The target is a helix-turn-helix transcriptional regulator from Actinomycetota, possibly just one domain of the protein. The site is mostly helical, with a neighbouring loop and some strand residues, and the starting design was a 74-residue helical minibinder. All structures and binding effects here came from calculation, and none from experiment.

Target sequence: MAIAEPIACCAPLDQPGLSTEEAVATAELFKALGDPARVRIVNCLATTGEPVCICELNGPLGLAQPTVSHHMKRLVDVGLVEREQRGKWAFFSLKRDAVEKLAYVADLKGACC

Starting design: PIEEIERLAWLYYEADWDGDEEAQERLFEELYRLASESVRRRVRRLAEEQEDMDLSDAVFALYELSKEEEAEAQ

Folding the sequences together gives this model.
Amino acid sequence: MAIAEPIACCAPLDQPGLSTEEAVATAELFKALGDPARVRIVNCLATTGEPVCICELNGPLGLAQPTVSHHMKRLVDVGLVEREQRGKWAFFSLKRDAVEKLAYVADLKGACC
Amino acid sequence: PIEEIERLAWLYYEADWDGDEEAQERLFEELYRLASESVRRRVRRLAEEQEDMDLSDAVFALYELSKEEEAEAQ
């Protein structure tokens, strides 16, 4: 599922930088971040720098394990988080390419012209 | 009680990760029966309002609303 490339600077309005498919895919990623718990989970994953299991997130987030698992599943399904089975335990980490593409789309501080 | 609802919700999500549809359905049914009628009514209303609400969403709602109800009873 493709993440849109950053919008080209000064593009004419009748030549949009995103296809409909790219806009839909990008919207799904932003919808996944439209929940405070999922934002907090993504922040924890970004700042820890290592894969974590769900049990390590309950305390820091103040959320029960089923709550974290529900939100994590949504993040994995949309492609922001990668799940890796390590024996009996599943570990989760950010998919850097997806996060980077979201950052490119959201980067408005370098507004065109 | 809320402890058993939490345990069933946890088991539901383990089954969900494993793709075990039979376990998912069984665990949902147990959760639904154990939840209060007030919680069940609220979850049914959510399902009517959100046409794309799947089983995982319903389990989440059953658990979260049951926790809210328990907290209010204190």

The site ran from the target's Ala64 to Asp77, with Ile54, Arg83 and Phe92 alongside. The binder's first helix lay across the target's Pro66 and reached Phe92, while its fourth helix faced the target's Thr67, His70 and Arg74.

The first candidate, W10N + D16E, was a better predicted binder than the starting design. The binder's Trp10 had rested against the target's Gln65, whereas the smaller Asn10 sat against Pro66. Binder Asp16 had only grazed the target's Lys73, and the longer Glu16 packed against it, plausibly a good match of opposite charges. The binder's Trp17 lost a hydrogen bond to target Ser69. Either mutation could have supplied the gain, and both were carried forward.

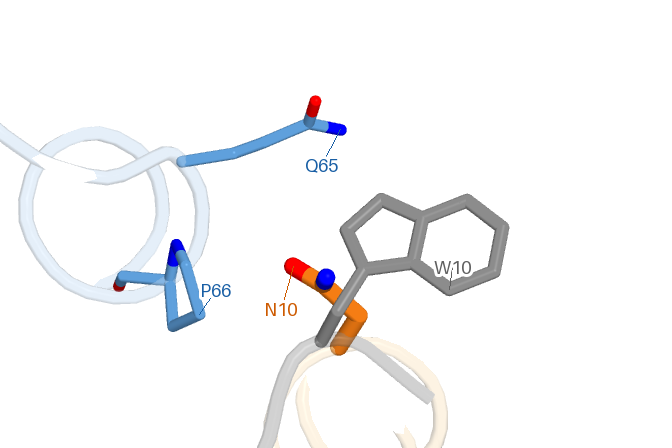
W10N beside the target's Gln65 and Pro66, with the old side chain gray, the new one orange and target residues blue. Each close-up shows one of several predicted models, with close polar atoms joined by dashes; a bond that most other predictions lack is treated as absent in the text.

F60T + K67M gave a much poorer predicted binder than the best design so far. Phe60, on the binder's fourth helix, had covered the target's Thr67 and His70, while binder Lys67 only brushed target Ala64 and Thr67. The candidate could not be placed reliably on the target. Threonine offers far less nonpolar surface than phenylalanine, which may explain this, though K67M could have contributed.

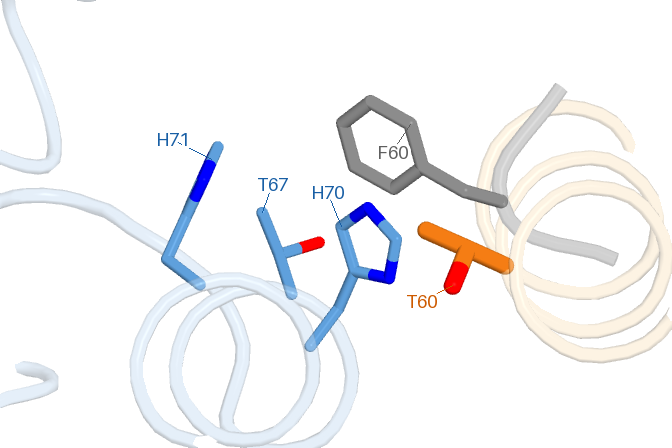
F60T near the target's Thr67, His70 and His71.

With N10D + Y13W, the result was a poorer predicted binder. The binder's Tyr13 had packed against the target's Pro66, Ser69 and His70, also hydrogen bonding to the histidine. Tryptophan is bulkier and lacks that hydroxyl, and Asp10 brought a charge to a position that had touched nonpolar target Pro66. Either might have hurt, but no dependable binding mode emerged to tell them apart.

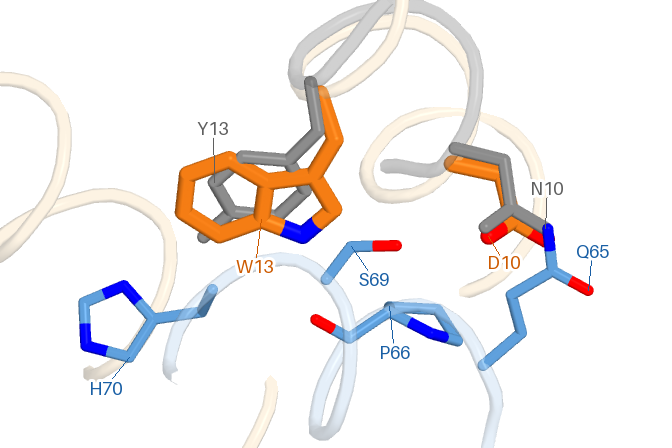
Y13W and N10D with the target's Gln65, Pro66, Ser69 and His70.

W17E on its own made a much poorer predicted binder. The binder's Trp17 had lain against the target's Lys73, Val76, Arg83 and Phe92, and with glutamate there the placement became uncertain. An acid might seem suited to a lysine and an arginine, but their long carbon chains also form a greasy surface with the valine and phenylalanine. That surface probably needed nonpolar cover more than a countercharge.

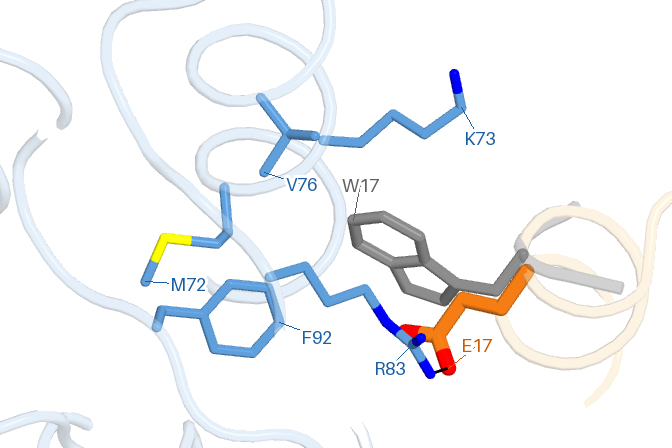
W17E among the target's Met72, Lys73, Val76, Arg83 and Phe92.

E6I + E64Y was also a much poorer predicted binder. The binder's Glu6 had leaned on target Pro66, and its Glu64 had hydrogen bonded to target Thr67. The candidate had no convincing docked position. Losing that hydrogen bond, or negative charge facing a basic site, could have been responsible.

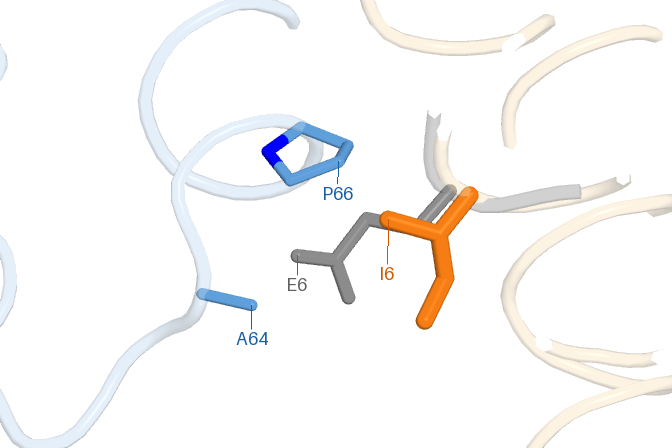
E6I next to the target's Ala64 and Pro66.

The candidate E6L + A9K + Y63W came out as a much poorer predicted binder. The binder's Glu6, Ala9 and Tyr63 had surrounded the target's Pro66, with Tyr63 also touching target Ala64. Lysine and tryptophan may have crowded this corner, but the modelled complex was too uncertain to show a clash.

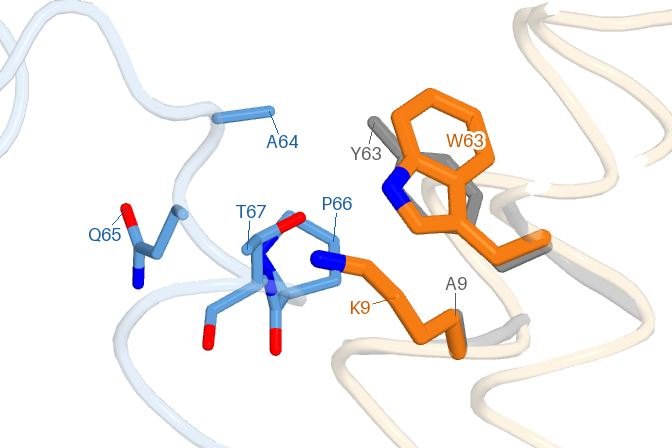
Y63W and A9K, laid onto the earlier design's pose, with the target's Ala64, Gln65, Pro66 and Thr67.

Combining W17L + D54W + Y63L produced a much poorer predicted binder. Leucines replaced the binder's rings at 17, over the target's Val76 and Phe92, and at 63, over its Ala64 and Pro66. Tryptophan removed the acid with which binder loop residue Asp54 had paired with target Arg74. With no trustworthy arrangement and such scattered changes, the cause stayed open.

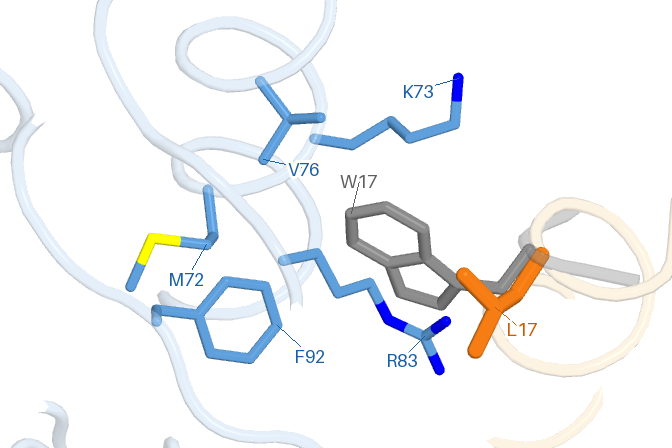
W17L, laid onto the earlier design's pose, with the target's Met72, Lys73, Val76, Arg83 and Phe92.

N10M + W17V was a poorer predicted binder, and its position on the target was unresolved. Methionine replaced the binder's small polar Asn10 beside target Pro66. Valine kept binder position 17 nonpolar, but is short and less comfortable in a helix, so it probably could not span the target surface from Lys73 to Phe92 as tryptophan had.

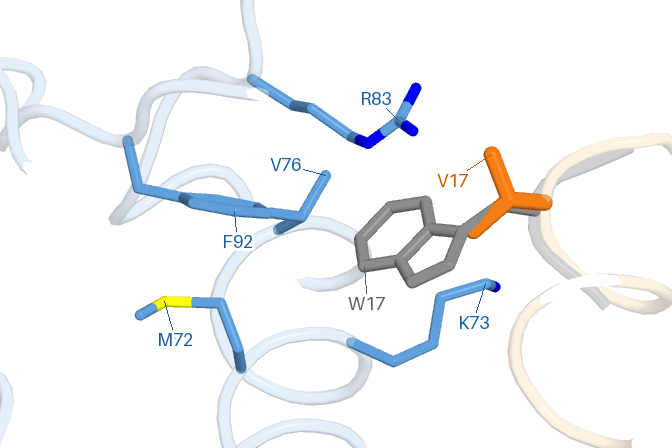
W17V, laid onto the earlier design's pose, with the target's Met72, Lys73, Val76, Arg83 and Phe92.

The single mutation S56E yielded a better predicted binder. Ser56, on the binder's fourth helix, had scarcely reached the target's His70 and Arg74. Glu56 hydrogen bonded to His70 and packed against target Lys73, so its length and charge appeared to suit this basic patch. The binder's Glu16 also gained a salt bridge to Lys73, and its Asn10 touched target Gln65. In exchange, binder Tyr13 lost its hydrogen bond to His70, binder Asp54 its salt bridge to Arg74, and binder Tyr63 its contact with target Ala64. S56E joined the best design so far.

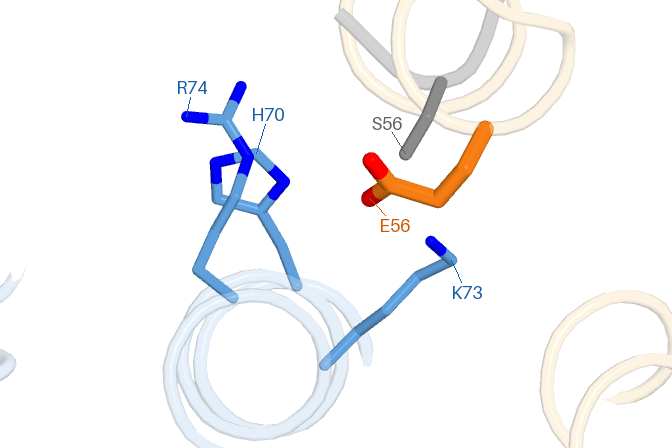
S56E with the target's His70, Lys73 and Arg74.

Added to that design, F60L made a much poorer predicted binder. The binder's Phe60 had packed against the target's Thr67 and His70, and the leucine version found no reliable placement. Leucine is still hydrophobic, so the lost size or flatness of the ring may have mattered in this background.

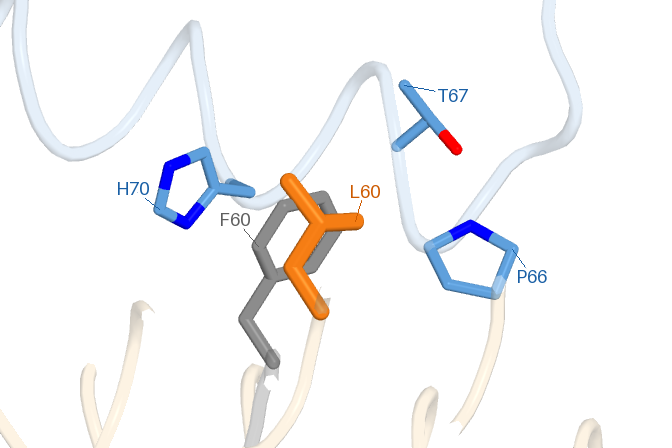
F60L with the target's Pro66, Thr67 and His70.

E16A + W17F + Q50N proved a better predicted binder. Like the tryptophan before it, the binder's Phe17 touched target Met72, Lys73, Arg83 and Phe92, but it traded contact with Val76 for Ile54. Binder Ala16 still touched Lys73 without a salt bridge, and binder Glu56 took over that pairing while giving up its hydrogen bond to target His70. The binder's Tyr13 regained its bond to His70 and its Asp54 the bridge to target Arg74, though its Asn10 left target Gln65. Binder loop position 50 had no lasting target contact either way. A compact ring may have fitted better, but no mutation was isolated, and all three were kept.

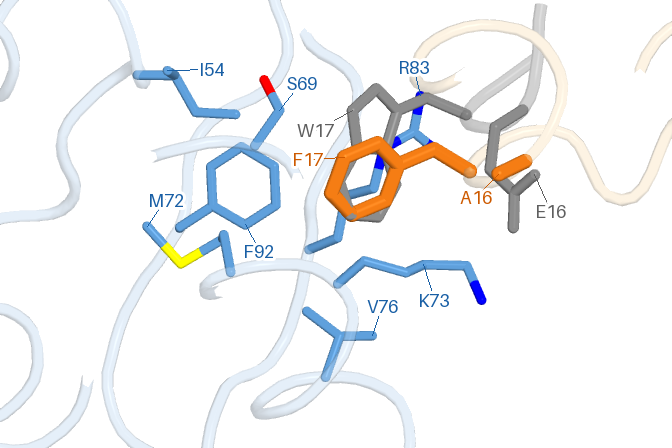
W17F and E16A with the target's Ile54, Met72, Lys73, Val76, Arg83 and Phe92.

A16S + F60D + E64N was a much poorer predicted binder than this new best design. The binder's Ser16 added a hydrogen bond to target Lys73, and its Asn64 preserved the one to target Thr67. However, binder Asp60 touched only target His70, no longer packing on Thr67, and binder Glu56 lost its hold on target Lys73 and Arg74. The extra hydrogen bond apparently could not offset the lost packing and charge pairing.

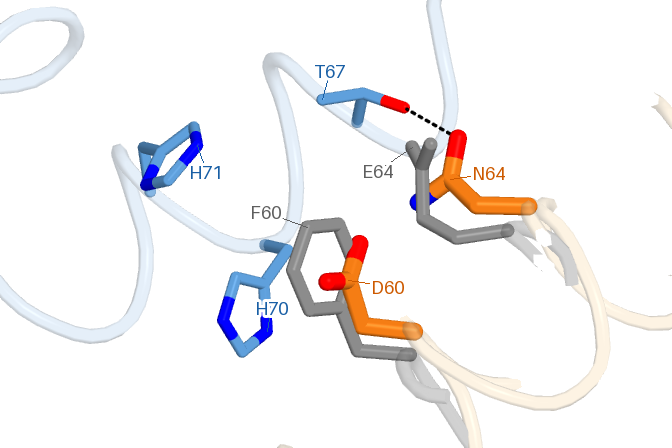
F60D and E64N with the target's Thr67, His70 and His71.

F60L + Y63F gave a better predicted binder, and both mutations were carried forward. The binder's Leu60 packed against target Thr67 and His70 as phenylalanine had, and its Phe63 kept the tyrosine's contacts with target Ala64 and Pro66. Binder Asp57 replaced Tyr13 as the hydrogen-bond partner of His70, and binder Asn10 touched target Gln65 again. The contacts do not explain why F60L fared so differently from before. Dropping the hydroxyl at 63 may have helped, but the mutations at binder positions 16, 17 and 50 had also arrived in between.

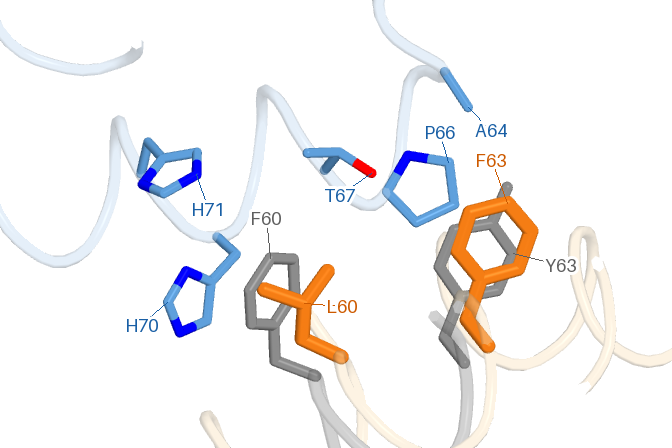
F60L and Y63F with the target's Ala64, Pro66, Thr67 and His70.

Next, A16L + F17Y was a much poorer predicted binder. The binder's Leu16 packed against target Lys73, which Ala16 had only skimmed in the best design so far. Binder Tyr17 kept most of phenylalanine's contacts but lost target Met72. Binder Tyr13 recovered its hydrogen bond to target His70, yet binder Asp18 lost a salt bridge to target Arg83, and binder Glu56 came away from Lys73. Added bulk at either position may have disturbed these charge pairs.

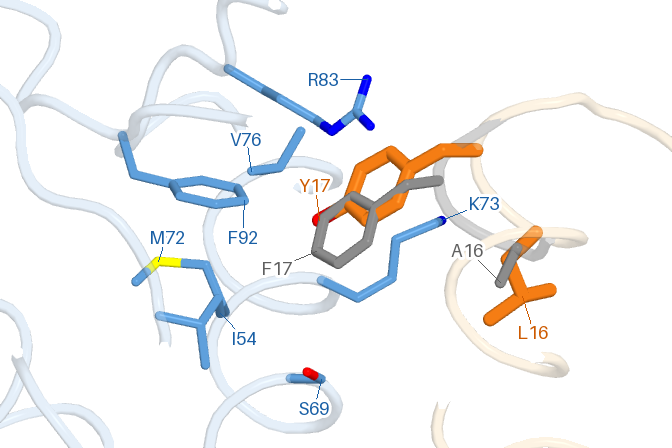
F17Y and A16L with the target's Met72, Lys73, Val76, Arg83 and Phe92.

D54F + L60R resulted in a much poorer predicted binder. The binder's Asp54 had formed a salt bridge with target Arg74, whereas Phe54 found no consistent partner. Binder Arg60 kept Leu60's contact with target His70 but not with Thr67. The binder's Glu56 and Asp57 also lost their bridges to Arg74, and Glu56 stopped packing against target Lys73. Removing an acid and adding a base probably weakened the charge match to this patch.

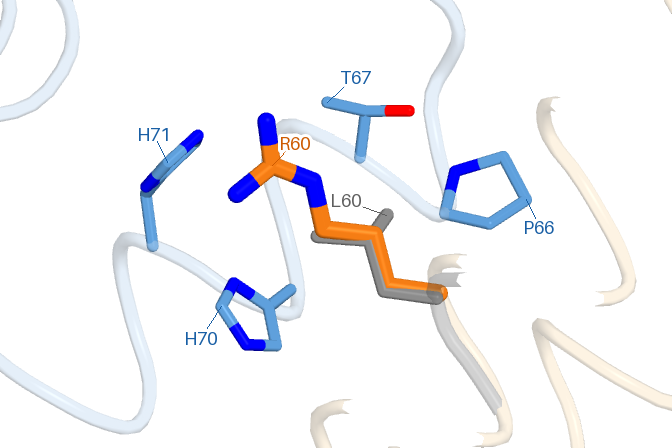
L60R with the target's Pro66, Thr67, His70 and His71.

E6Q + A16V + F17W was a much poorer predicted binder too. The binder's Gln6 touched target Pro66 as glutamate had, its Val16 pressed closer to target Lys73 than alanine, and its Trp17 lacked phenylalanine's contact with target Met72. Binder Tyr13 left Pro66 and took over the hydrogen bond to target His70 from binder Asp57, while binder Asp18 lost its bridge to target Arg83. Larger residues at 16 and 17 may have shifted the first helix, although tryptophan had been workable in earlier designs.

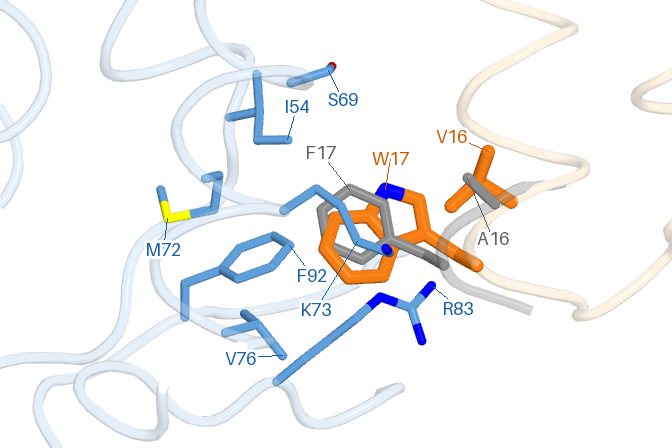
F17W and A16V with the target's Met72, Lys73, Val76, Arg83 and Phe92.

The overall best was the candidate that introduced F60L + Y63F. Differing from the start by W10N + D16A + W17F + Q50N + S56E + F60L + Y63F, it was a much better predicted binder, with a confidently modelled interface.

Final design: PIEEIERLANLYYEAAFDGDEEAQERLFEELYRLASESVRRRVRRLAEENEDMDLEDAVLALFELSKEEEAEAQ

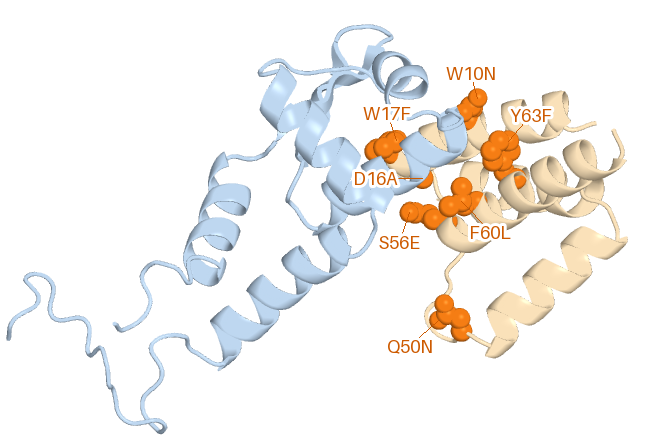
The whole final complex, with the target pale blue, the binder pale orange and side chains that differ from the start as orange spheres.

For this target, the predictions favored an aromatic ring at binder position 17, against the target's Met72, Lys73, Val76, Arg83 and Phe92. The best combination was phenylalanine there with a small alanine at 16. Around target Pro66, they favored the binder's Glu6, Ala9, Asn10, Tyr13 and Phe63, although these were never tested singly. Binder position 60 did best with a sizeable nonpolar side chain over target Thr67 and His70, phenylalanine or leucine depending on its surroundings, with binder Glu64 hydrogen bonding to Thr67.

The predictions also favored acids facing the target's basic residues: binder Asp54, Glu56 and Asp57 around Arg74, Glu56 also reaching Lys73, and Asp18 at Arg83. Glu56 helped despite ending up near the like-charged target Asp77. They disfavored candidates with an acidic or aliphatic residue at binder position 17, a polar or charged one at 60, extra bulk around target Pro66, or a hydrophobic replacement for binder Asp54.